# Designing a minibinder against a putative tick lipocalin

The starting design was a helical minibinder of 68 residues, set against the strands and loops of a putative lipocalin from Rhipicephalinae ticks.

Target sequence, possibly a single domain of the protein: MISVALFLCVLTVVKAGPRAPTTDYAEDSHFYAEQNLSVLIAIEEPLFVKQRNYKTNTTLTCLSATKIGDLGNNQYNYTLKARSGTINISYPVTMTANKTGNHTTYNAVIYKEDPDEPEMNHKIVTMNDNHTCFVLVRAKENSTHECFIVVTASSAKQDIPRRCQQVYDFYCPGNSTVLYNENCTA

Starting binder: MLIDQISANMPKESREDLTKLMKQLAKQMGKKDRKKMLKLAKKFKNKEAWNKKDYKLFEKAMKYIRFF

Predicted complex (target, then binder):
Amino acid sequence: MISVALFLCVLTVVKAGPRAPTTDYAEDSHFYAEQNLSVLIAIEEPLFVKQRNYKTNTTLTCLSATKIGDLGNNQYNYTLKARSGTINISYPVTMTANKTGNHTTYNAVIYKEDPDEPEMNHKIVTMNDNHTCFVLVRAKENSTHECFIVVTASSAKQDIPRRCQQVYDFYCPGNSTVLYNENCTA
Amino acid sequence: MLIDQISANMPKESREDLTKLMKQLAKQMGKKDRKKMLKLAKKFKNKEAWNKKDYKLFEKAMKYIRFF
């Protein structure tokens, strides 16, 4: 009797179990400071996609985005570039800043990935203190987290900074495809 | 236009790479456009001239490139 009662009191008073992170790091108010879009948009150098945990129907490499300008109304023009073998692909897109969940600052960009599908939010999950890497998630309904890591061109030849790598490994399931190599240019 | 700039001076390897990309994009398009795009890829490989409809189809296909 005493052992069972004492055991139950210990369980109810001392919760030693790990604090499970929320089911959605990208919408957890504890991490809003790491999710400020204005930091990403301020970067003028090219941003390379280092890796992602999901596949597409094309075998593109050297994916990059470079800001062209601010259009006002939370819209920004970017030049997207990629390679398909020896073919260089480049075209402009408009990205629209957005707030998701309870964010009071912009945390996401919208752009149209497929002409036959609605626009999709790309939410910042985290960034490092030096603002050289960012983890983003594609907001797809009822799906696993589809994530990618972007890095500044000036840091792209270096390993992914620890903050971005750790959060990516935690938040973004499955194997990754590396899209950057040392011969990539923007 | 991407195709106008490239096809004028394309080396053999780049022509093969663009043909491959056109086939990949065709797979993302609807069944009717897929058939037309695959035919267009053959015209490109064979160095056949493109008409206005061919260029419009190619421009439509380029919108299916998924960067992220």

All structures and binding effects here were computed, not measured, and may be mistaken.

The binder's first helix lay along two target loops. Its E13, S14, D17, L18 and L21 met the target's S84–I89 stretch, while its Q24 and Q28 reached target N57–T59. Near the binder's C terminus, Y64 hydrogen-bonded to target D116, and R66 formed a salt bridge with target E113. The binder's closing F67 and F68 settled among largely hydrophobic target residues, including L63, L80, Y91, Y111 and F148.

## The N terminus and the neighbouring strand

The first variant, L2H+D4E, was predicted to strengthen binding. Binder L2 had only grazed target N88, and D4 had no lasting partner. Now H2 paired backbone to backbone with target S90, and E4 lay against target N88 and hydrogen-bonded to it. The binder shifted, bringing its M1 onto target I89, Y91 and P115, while its Y64 let go of target P115 and D116. Anchoring a loose end along a target strand probably outweighed the losses, though neither edit was tested alone. This variant became the running best.

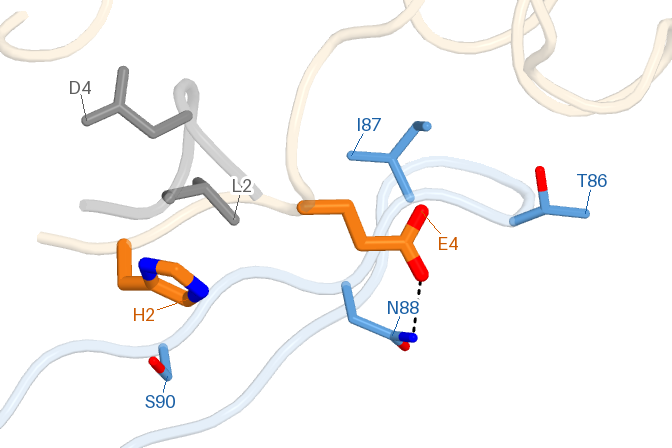
L2H+D4E beside target T86, I87, N88 and S90, with old side chains in gray, new ones in orange and target residues in blue. Only one of the repeated predictions is pictured each time, with dashes for its possible hydrogen bonds; some don't hold up in repeat predictions, and the text doesn't count them.

## The C-terminal tail and the third helix

With D17E+F68H, predicted binding was much weaker, and the binder could not be placed reliably. Its D17 had hydrogen-bonded to target T86, and its F68 had nestled among target L63, L80, Y111, E113 and F148. A longer acid may have missed the threonine, or the more polar histidine may have suited the pocket poorly.

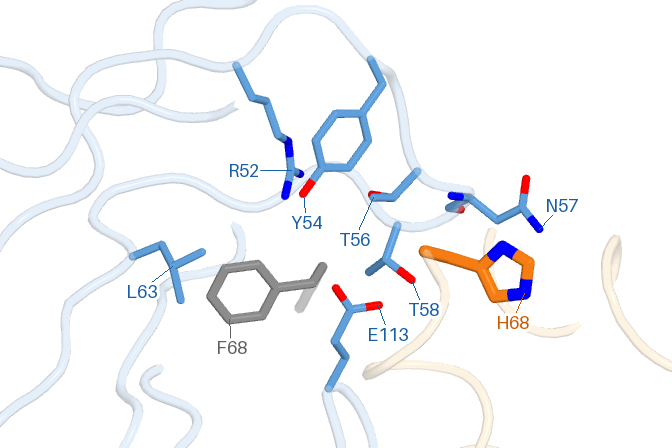
F68H, overlaid on the earlier design's pose, near target R52, Y54, T56, N57, T58, L63 and E113.

Y64L+R66K was predicted to weaken binding greatly. The backbone of binder Y64 had hydrogen-bonded to target T58, whereas L64 held no steady contact. K66 kept the salt bridge to target E117 but lost arginine's backbone bond to T58 and leaned on target T56 instead of D114. Conserving the charge was apparently insufficient once the tail loosened from T58.

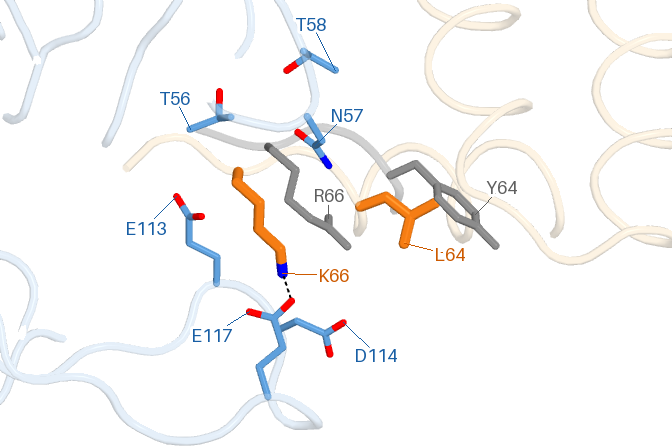
Y64L+R66K among target T56, N57, T58, E113, D114 and E117.

For R66K+F68L, predicted binding was far weaker. This time binder K66 retained the backbone bond to target T58 and formed salt bridges with target D114 and E117. L68 still touched target L63, Y111 and E113, but no longer reached L80 or F148, and its backbone lost a bond to target R138. An underfilled pocket is a plausible explanation, although the lysine may also have contributed.

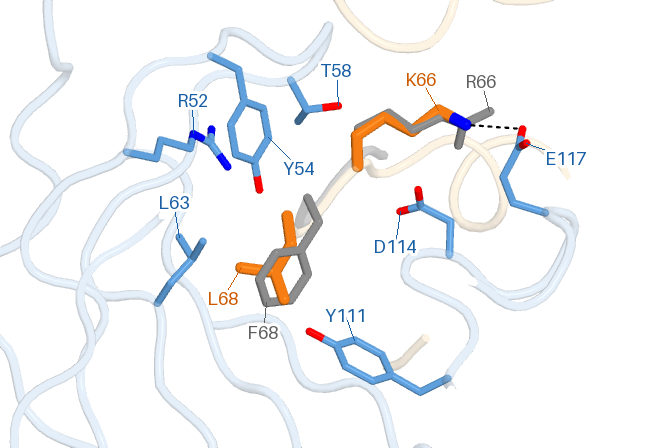
R66K+F68L with target R52, Y54, T58, L63, Y111, D114 and E117.

The variant Y64S+F68K had much weaker predicted binding and gave no trustworthy bound arrangement. It removed aromatic rings from the binder near target T58 and in the pocket lined by target L80 and F148. Burying a lysine among hydrophobic groups is generally costly, but its effect could not be separated from that of the serine.

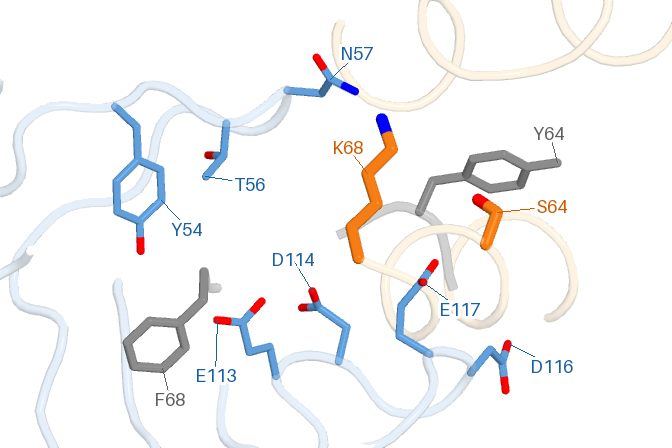
Y64S+F68K, superimposed on the earlier design's pose, with target Y54, T56, N57, E113, D114, D116 and E117.

K63R+Y64H was predicted to weaken binding sharply. Binder K63 had rested against target D116, while R63 met P115 instead. H64 only skimmed target D114–D116, and the backbone bonds from binder positions 64 and 66 to target T58 disappeared. Binder M1 also left target I89 and P115, suggesting that the seating of the two termini was linked.

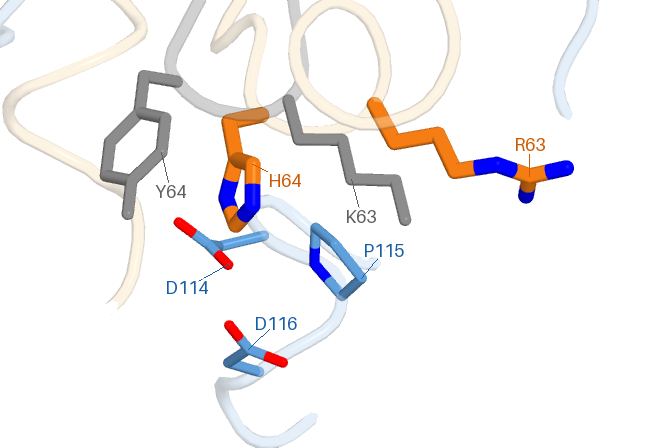
K63R+Y64H next to target D114, P115 and D116.

## The first helix and its flanking contacts

Under E4D+L21I, predicted binding became much weaker. Binder D4 made a backbone bond with target N88 but lacked glutamate's close packing there. I21 kept leucine's contact with target S84 and added I87, yet binder Q24 and Q28 lost hydrogen bonds to the target's T59 backbone and N57, respectively. The β-branched isoleucine may have nudged the helix, and the shorter acid may have covered the strand less well.

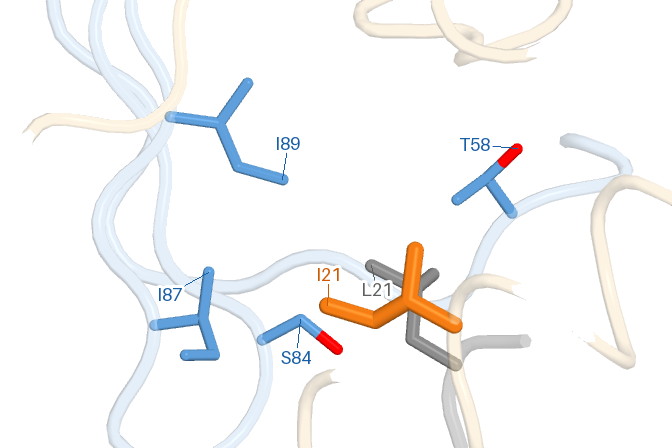
L21I amid target T58, S84, I87 and I89.

Q28K+Y55D was predicted to weaken binding by a large margin. Binder K28 gave up glutamine's hydrogen bond to target N57 and gained salt bridges with target D114 and E117. Binder position 55 had no persistent target contact before or after. The contacts do not readily explain so large a loss. Exposed salt bridges often add little, and aspartate may have destabilized the third helix.

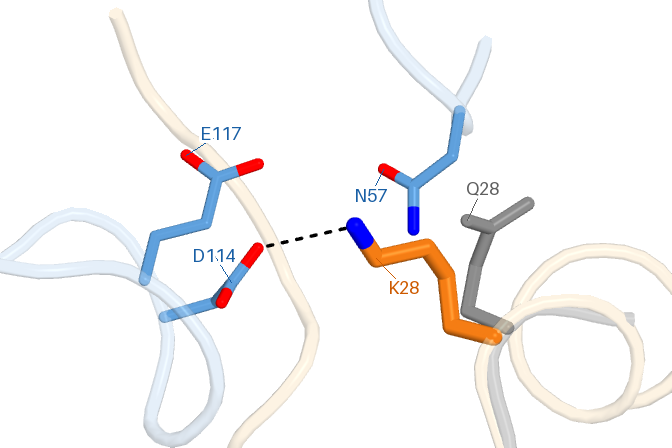
Q28K near target N57, D114 and E117, with the old binder laid onto the new pose.

Predicted binding was weaker with E4S+Y64Q. Binder S4 hydrogen-bonded to the backbone of target N88 but did not lie against that residue as E4 had. Q64 lost the backbone bond to target T58. Serine's polar contacts seemingly did not make up for these losses.

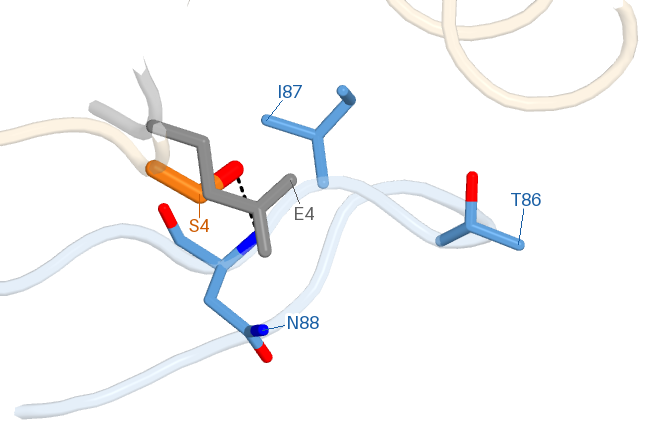
E4S alongside target T86, I87 and N88.

E13Q+L18K made predicted binding far weaker, leaving no dependable model of the complex. Binder E13 had touched target T86, and L18 had covered target I87. A charge facing that isoleucine was a likely problem, though removing the acid at position 13 could also have mattered.

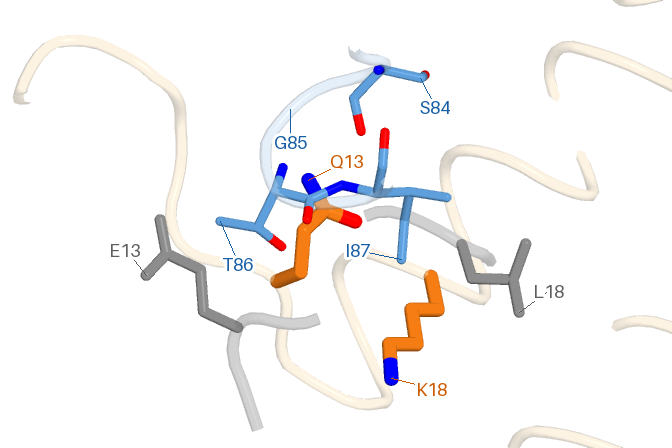
E13Q+L18K, placed on the earlier design's pose, beside target S84, G85, T86 and I87.

L18F+I65M was predicted to weaken binding. Binder F18 stayed on target I87, and M65 kept the contact with target I89 while extending to T58 and L60. Meanwhile, binder Q24 came away from target T58, and Q28 moved its hydrogen bond from target N57 to T58. The new side chains may have displaced their neighbours, so extra contact did not mean a better fit.

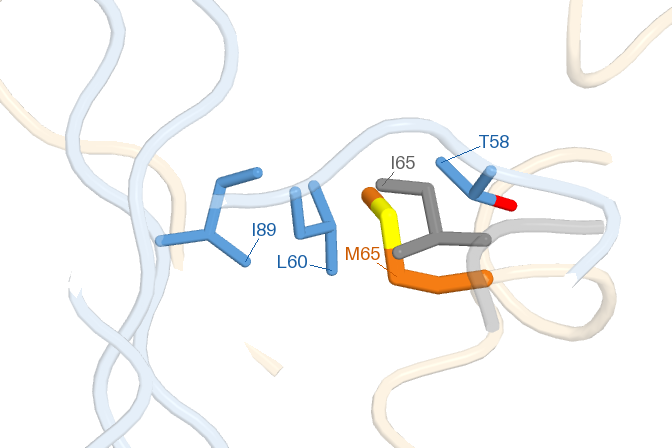
I65M with target T58, L60 and I89.

With L21Q+K63N, predicted binding was much weaker, and no convincing placement emerged. Binder L21 had sat against target S84, and K63 against target D116. The cost may have come from making the helix face more polar, from removing a positive charge beside an acidic loop, or from both.

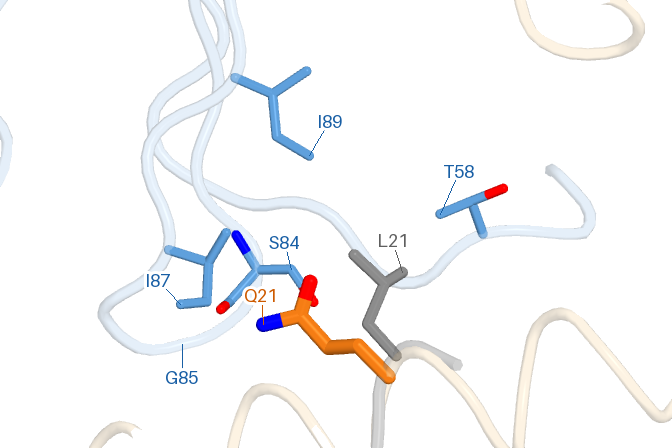
L21Q, overlaid on the earlier design's pose, among target T58, S84, G85, I87 and I89.

## Around target P115 and I87

M1V+Q5G was predicted to strengthen binding. Binder V1 kept methionine's contacts with target Y91 and P115 but not I89, and neither Q5 nor G5 engaged the target steadily. At the other terminus, binder F67 gained target L60 while losing K81, and F68 gained target V49. A compact first residue or a more flexible linker may have let the aromatic tail settle better. Both edits joined L2H+D4E in the running best.

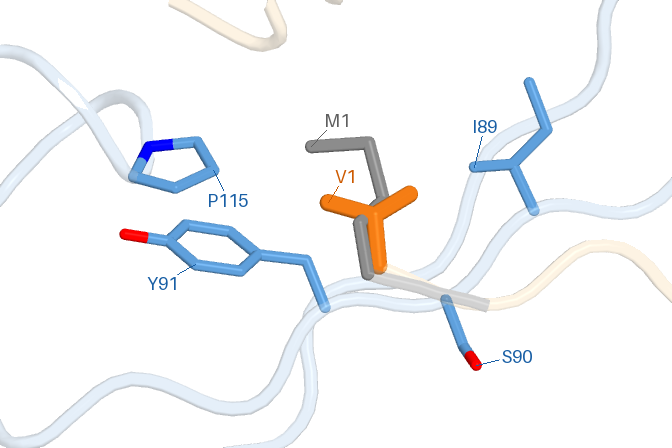
M1V beside target I89, S90, Y91 and P115.

For S14Y+Q28Y, predicted binding was weaker than for the new running best. Binder Y14 exchanged serine's hydrogen bond to target T86 for contact with I87. Y28 remained against target N57, now bonding to its backbone. These sites may prefer smaller polar groups, though either edit could have caused the decline.

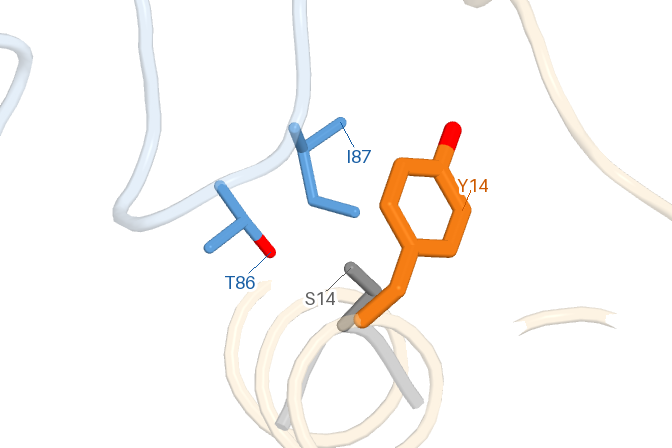
S14Y next to target T86 and I87.

I3V+K63R left predicted binding essentially unchanged. Binder I3 had pressed against target I89, which the shorter V3 only brushed. R63 formed salt bridges with target D114 and D116, on a loop that K63 had scarcely reached in the running best. A gain and a loss may have cancelled, and the edits were not kept. The tolerance of arginine here hints that histidine was the greater burden in K63R+Y64H, although the backgrounds differed.

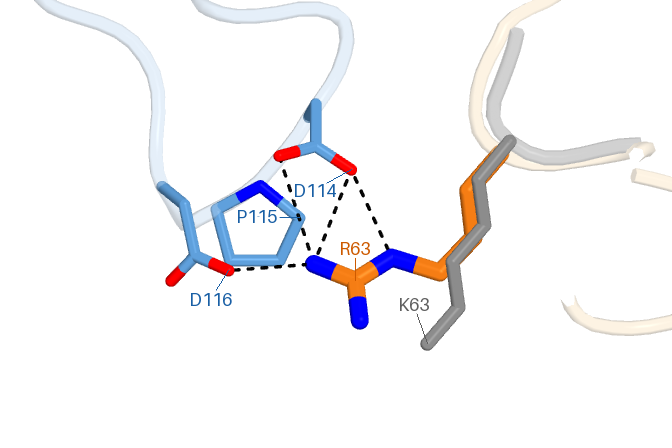
K63R facing target D114, P115 and D116.

## The interface as a whole

The best design overall carried M1V+L2H+D4E+Q5G. Its predicted binding was much stronger than that of the starting design, and its interface was modelled with confidence.

Final binder: VHIEGISANMPKESREDLTKLMKQLAKQMGKKDRKKMLKLAKKFKNKEAWNKKDYKLFEKAMKYIRFF

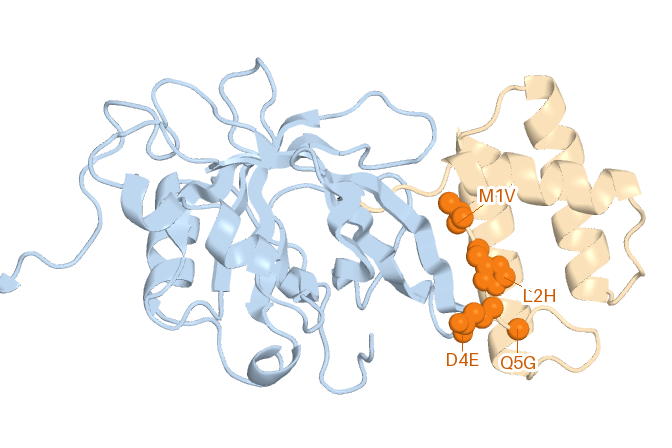
The final complex, with the target in pale blue, the binder in pale orange and side chains that differ from the start as orange spheres.

Because edits always came in pairs, preferences at single positions remain inferences. The predictions favored a binder whose N terminus ran along the target's N88–Y91 strand, with a compact hydrophobic V1, backbone pairing through H2 and E4, and a flexible G5. On the binder's first helix, they favored short hydrogen-bonding S14 and D17 beside target T86, leucines at 18 and 21, and glutamines at 24 and 28 for the target's N57–T59 loop.

At the binder's other end, they favored Y64, I65 against target I89, R66 beside the target's acidic D114 and E117, and the rings of F67 and F68 in the hydrophobic pocket. They argued against replacing binder Y64 or F68, putting polar groups at 18 or 21, and trading established packing and hydrogen bonds for added bulk or extra salt bridges.